The target is an aspartyl-phosphate phosphatase Spo0E family protein from Blautia producta.

Target sequence: MFPYAYRTQQEEEAERTRSVAMRDKELEIRIEDARQRLDRAITEKRGMQTIMALSQILDRLIEEHICINQNNAELVG

Starting nanobody, numbered sequentially along the chain: QVQLVESGGGLVQAGGSLRLSCAASGSTSSIDNMGWYRQAPGKQRELVAAIFFSGRIKYADSVKGRFTLSRDNAKNTVYLQMNSLKPEDTAVYYCNVYARGFYWGQGTQVTVSS

Structure prediction before any mutation:
């Protein structure tokens, strides 16, 4: 018997829920930062190549957010 | 806040087609991603198709070649053209938008009979 294996099924689920919430929050911060960089580049008219590159960064972060939420599907509705 | 209105679901025979639409309203300037998810009874919700800010479109492997996602930016509306429908496509289809968080429509039922 492992000394620190006293966790119930409820405690394990709660820890999993907190871990997902931290990664969601971290990704939302990164997404907002990427969005602000993109918006600034558009406002400053930094050119299509720069705008597209920043758009692709935003896309990847949103895609990662989708994958995390899909892999933890208990958050539907 | 973003509000979503879905339409276009229904009952169709296997091999048939349906077109879903989802119109977004409200704070639409913050929309970074739009798409469709589906959920069958007793199963996990899965991504069907999404269009990203760059215009890139992602499809689930199970629908590639049969489903086509498109967007009308002037109307903030996405369409899902579903061809060659199979009974396995039977589900509630939900429109989804990412705009500083996820927003969901009420869902529209698609039923494909064999």

All structures and binding outcomes described here are computed predictions, not measurements.

The first variant combines F52I and S54V in CDR2, and predicted affinity falls sharply. In the starting design, F52 lies against target D59, I62, E63 and I66, while S54 hydrogen bonds to D59. Valine has no hydroxyl to offer that carboxylate and isoleucine lacks the flat ring, so either could be responsible. The variant has no reliable pose, and the starting design remains the template on which edits are made.

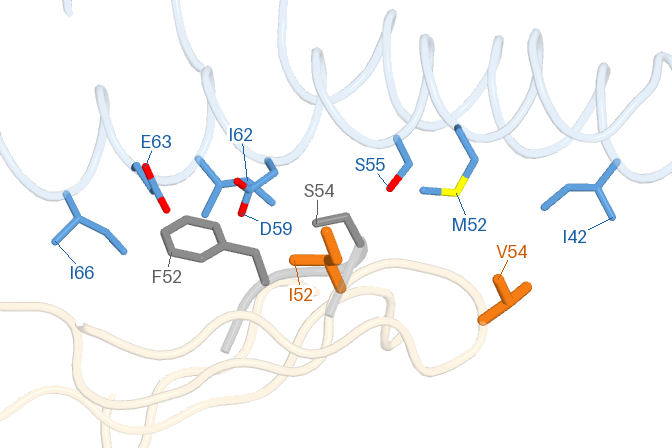
F52I and S54V near target D59, I62, E63 and I66, with old side chains gray, new ones orange and target residues blue. The close-ups each come from a single predicted structure, whose polar contacts are dashed; the description keeps to bonds found in a majority of the models.

F102M, in CDR3, is expected to enhance affinity. Methionine covers the same target residues as phenylalanine, H65, I66 and N69, but its flexibility may let the framework settle closer: binder Q44 now meets target N71, and the R45 backbone hydrogen bonds to target Q70 and N71. Binder S30 loses its bond to target R35, and F52 leaves I62 and I66. This becomes the template.

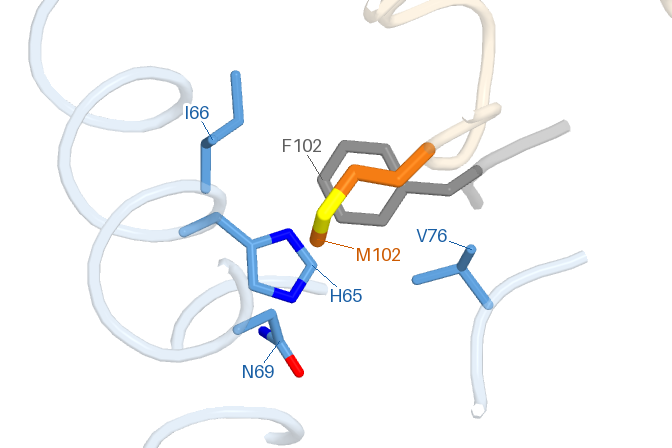
F102M beside target H65, I66 and N69.

With F52Y and F53V together, predicted affinity rises. Y52 keeps the ring against target D59 and E63. Where F53 reached target L38, the compact valine sits on S55 and L58 and hydrogen bonds through its backbone to D59, while binder S54 gains contact with S55. A closer fit of CDR2 against the helix is plausible, though the two edits cannot be separated here. Both are carried forward.

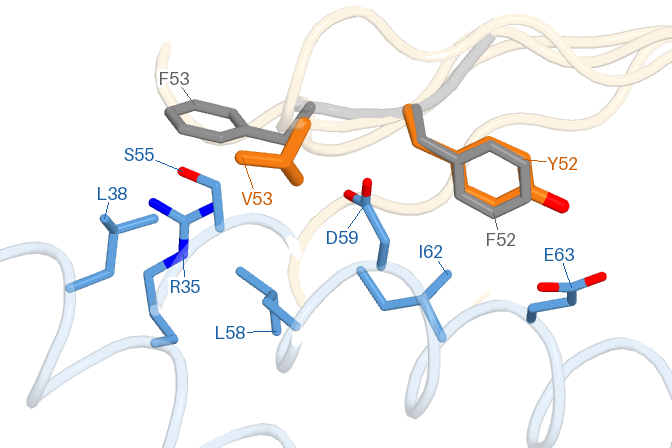
F52Y and F53V with target L38, S55, L58, D59 and E63.

A variant carrying D32N, Y52R, S54T and M102H is expected to be a much weaker binder. N32 gives up the salt bridge to target R35, and T54 loses the hydrogen bonds to D59. R52 forms a salt bridge with D59 and H102 a hydrogen bond with target H65, but the pose shifts and the R45 backbone lets go of N71. The new polar contacts apparently fail to cover the losses, and the template stays.

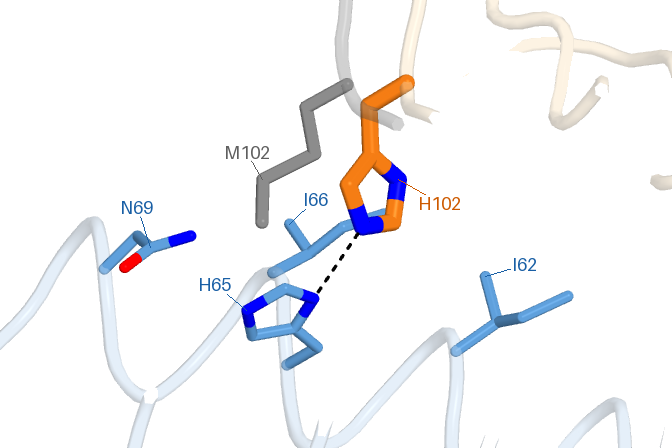
M102H among target I62, H65, I66 and N69.

N33E, in CDR1, makes predicted binding far weaker. N33 rests on target I62, and the variant yields no dependable pose to compare. Adding a carboxylate near target E63 might be unfavorable in this template, but that is conjecture. The edit is not kept.

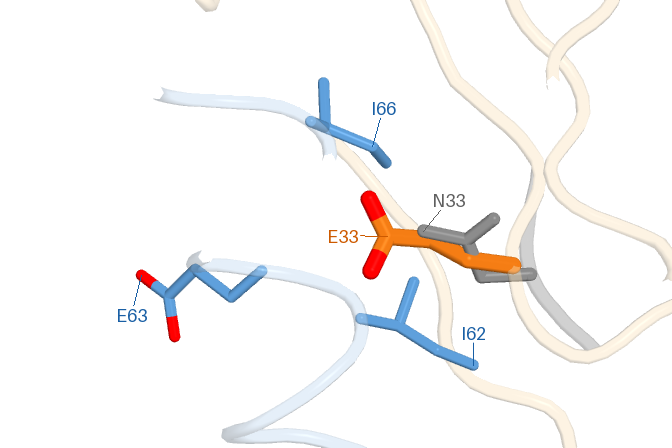
N33E laid onto the template's pose, near target I62, E63 and I66.

Pairing D32S with Y52F lowers predicted affinity greatly. F52 touches the same target residues as the tyrosine, whereas S32 trades the salt bridge with R35 for a hydrogen bond and leaves I62. The binder's A99 backbone also picks up R35. The contacts point toward position 32, although the missing tyrosine hydroxyl may matter too. Neither edit is retained.

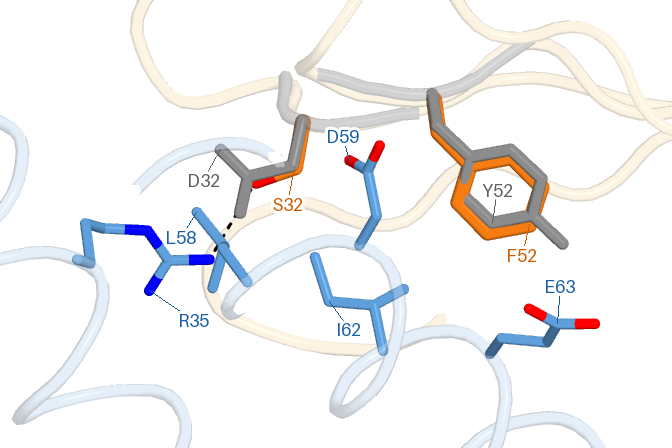
D32S and Y52F with target R35, D59, I62 and E63.

After N33I, predicted affinity is essentially unchanged. Isoleucine leans on target I62 as asparagine does, so a greasier side chain brings no evident benefit. At target E63, a hydrogen bond from binder Y52 appears while the salt bridge from R56 disappears, perhaps an even exchange. The template keeps N33.

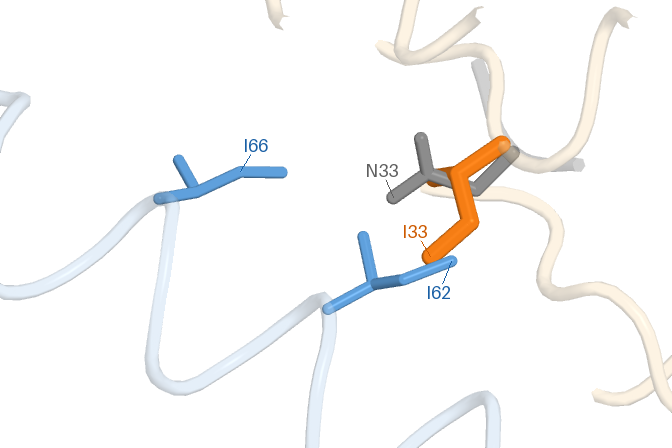
N33I next to target I62 and I66.

Y98N, in CDR3, also leaves predicted affinity about level. The tyrosine spans target I31, I62, H65 and I66 and hydrogen bonds to H65; asparagine reaches only I62 and I66. The contacts do not explain why so much can be shed, though the two remaining isoleucines may be the partners that count. Y98 stays.

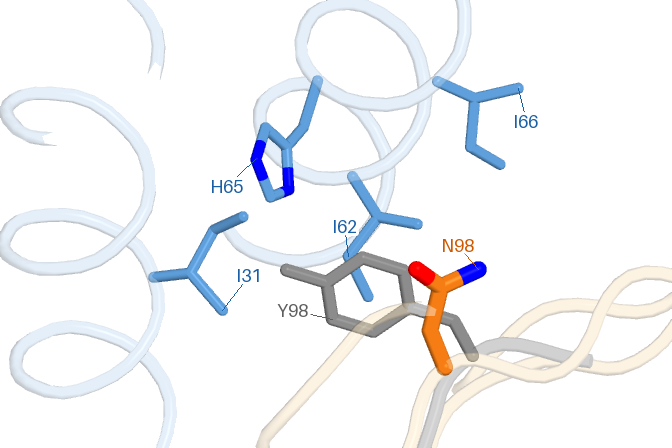
Y98N with target I31, I62, H65 and I66.

D32T with K58R is expected to reduce affinity. Binder R58 preserves the lysine's salt bridge to target E63 and adds some packing there. T32 still touches I62 but no longer pairs with R35, which makes the lost charge the likelier cause. The template is unchanged.

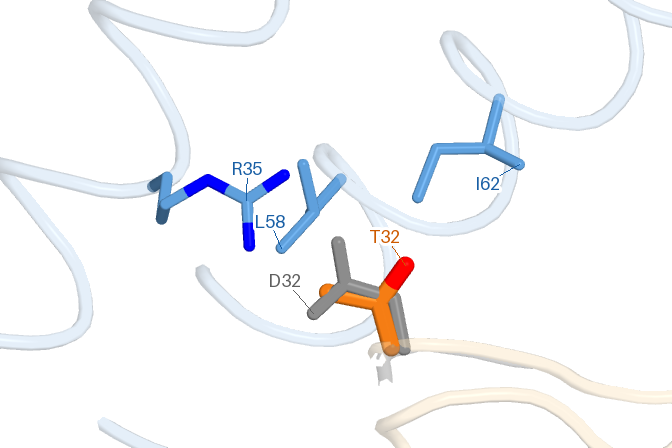
D32T near target R35, L58 and I62.

For V53L, predicted binding is weaker. Leucine only grazes target L38, abandoning the valine's seat on S55 and L58, and the backbones of binder residues 53 and 54 both lose their hydrogen bonds to D59. The longer side chain seems to hold CDR2 off the helix, much as phenylalanine may have. V53 is retained.

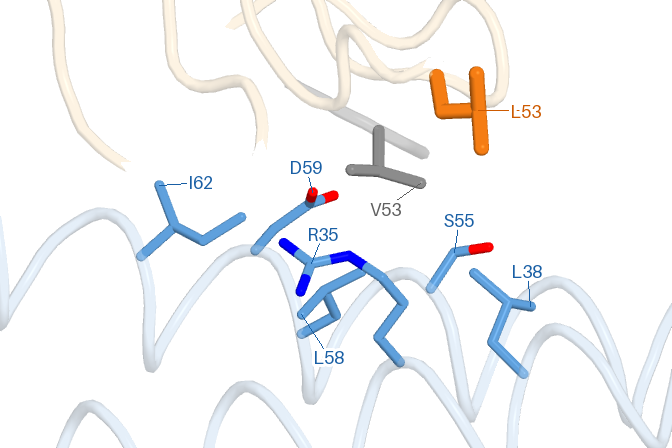
V53L with target L38, S55, L58 and D59.

Combining N33Y and K58G sends predicted affinity far lower. Y33 extends from target I62 onto I66, but glycine removes a salt bridge to E63. Farther away, binder Q44 and R45 release target N71, and Y98 loses its bond to H65. The missing charge or the bulky ring could be unseating the binder, and both edits are dropped.

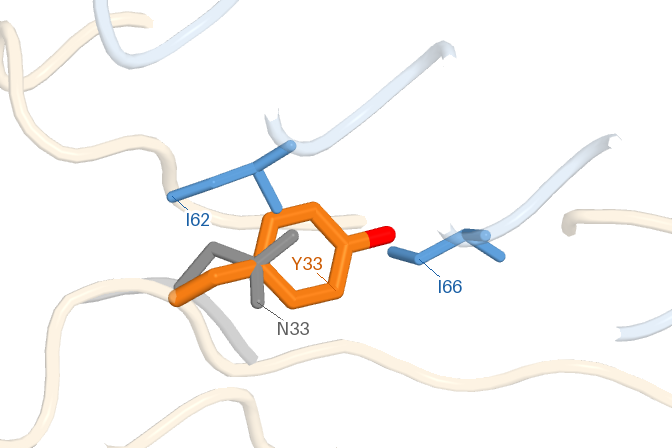
N33Y beside target I62 and I66.

The variant with V53I and M102F is expected to be a weaker binder. Both new residues keep their predecessors' contacts, including the backbone bond from position 53 to target D59. The change shows up at binder Y98, which loses I66 and its hydrogen bond to H65. This fits the earlier preference for methionine at 102, although I53 may contribute. The template stands.

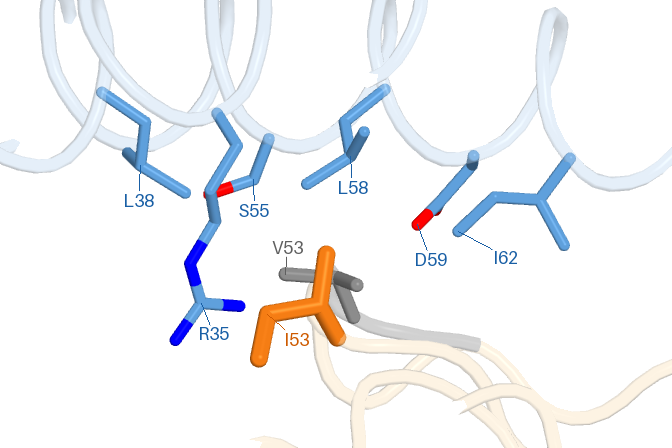
V53I with target S55, L58 and D59.

D32G plus Y98S is expected to reduce affinity severely. Glycine scarcely reaches target R35 or I62, and serine keeps only I62 from the tyrosine's broad footprint. Binder S30 moves onto R35 and Q44 onto target E74, but the framework contacts with N71 vanish. Trimming both side chains probably leaves this face of the helices poorly covered, and the variant is set aside.

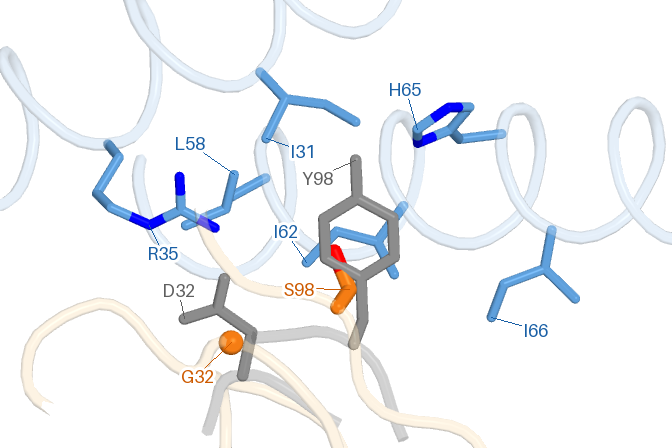
D32G and Y98S with target I31, R35, I62, H65 and I66.

With D32N alone, predicted affinity is lower. Asparagine is nearly the same shape as aspartate, still packs against target I62 and hydrogen bonds to R35, as the binder's A99 backbone now does too. What is missing is the salt bridge, making this the cleanest evidence that the negative charge matters. D32 stays.

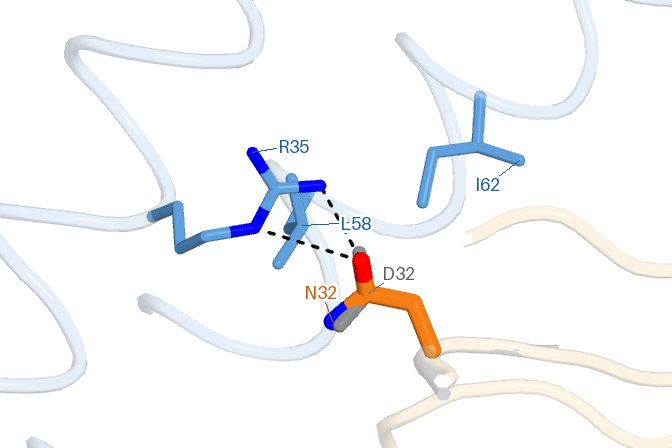
D32N facing target R35, L58 and I62.

Predicted affinity falls steeply when D32S, S54D, R56S and Y98H are made together. No credible pose emerges, so any explanation rests on the template. The edits remove the salt bridges from D32 to target R35 and from R56 to E63, shrink the ring at 98, and put a carboxylate where S54 bonds to the acidic D59. None is carried forward.

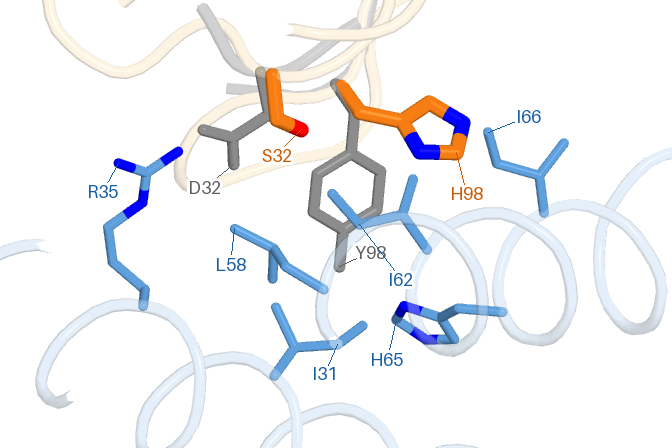
D32S and Y98H laid onto the template's pose, near target R35, I62 and H65.

A variant with S29Y, S30K, N33E and A99V is expected to be a stronger binder. Positions 29, 30 and 99 make no lasting target contact before or after, while E33 adds I66 to the asparagine's contact with target I62. Since N33E alone was very unfavorable in this same template, its effect evidently depends on its companions. They might reshape the loops, or K30 might offset the added charge, but the contacts do not settle it. All four edits enter the template.

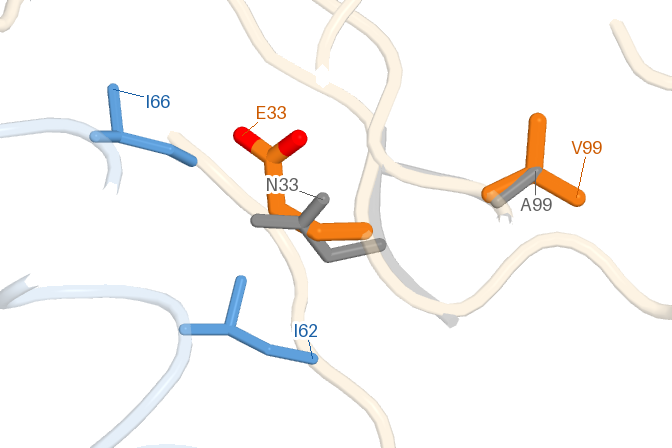
N33E and A99V near target I62 and I66.

With E33D, K58L, N96S and Y103E, predicted binding is much weaker, and no pose can be trusted. In the template, E33 covers target I62 and I66, K58 pairs with E63, N96 brushes I66 and Y103 rests on G77. Losing the lysine and adding another acid could both count against a binder facing an acidic helix, but no single edit can be blamed. The template is kept.

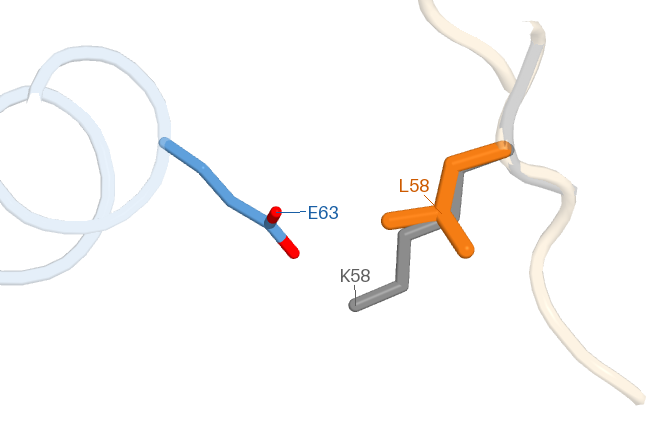
K58L laid onto the template's pose, beside target E63.

The best design overall carries S29Y, S30K, N33E, F52Y, F53V, A99V and F102M. Its predicted affinity is far higher than that of the starting design, and its interface is modelled with confidence.

Final sequence: QVQLVESGGGLVQAGGSLRLSCAASGSTYKIDEMGWYRQAPGKQRELVAAIYVSGRIKYADSVKGRFTLSRDNAKNTVYLQMNSLKPEDTAVYYCNVYVRGMYWGQGTQVTVSS

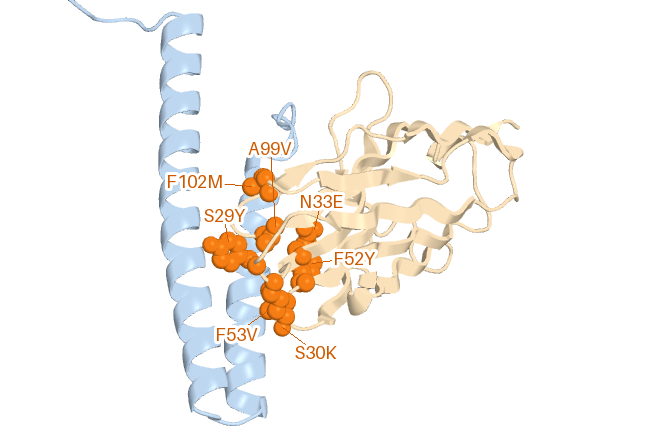
The final complex, with the target pale blue, the binder pale orange and side chains that differ from the start as orange spheres.

The predictions favor a binder that covers the target's hydrophobic I62 and I66 while matching the charges around them. The clearest preference is for aspartate at binder position 32, opposite target R35; every variant that removes it fares worse. In CDR2, the favored arrangement is tyrosine at 52 over D59 and E63, a compact valine at 53 against target S55 and L58, serine at 54 bonding to D59, and basic residues at 56 and 58 facing E63. Most of that evidence comes from combined edits.

In CDR3, methionine at 102 suits target H65, I66 and N69 better than phenylalanine, and comes with framework contacts from Q44 and R45 to the target's Q70–N71 loop. Position 98 covers a wide patch as tyrosine but tolerates asparagine. Position 33 accepts asparagine or isoleucine, while glutamate is favored only alongside the edits at 29, 30 and 99. The changes to avoid are neutralizing D32, lengthening V53, and combinations that remove the hydrogen bonds to target D59 or the positive charges opposite E63.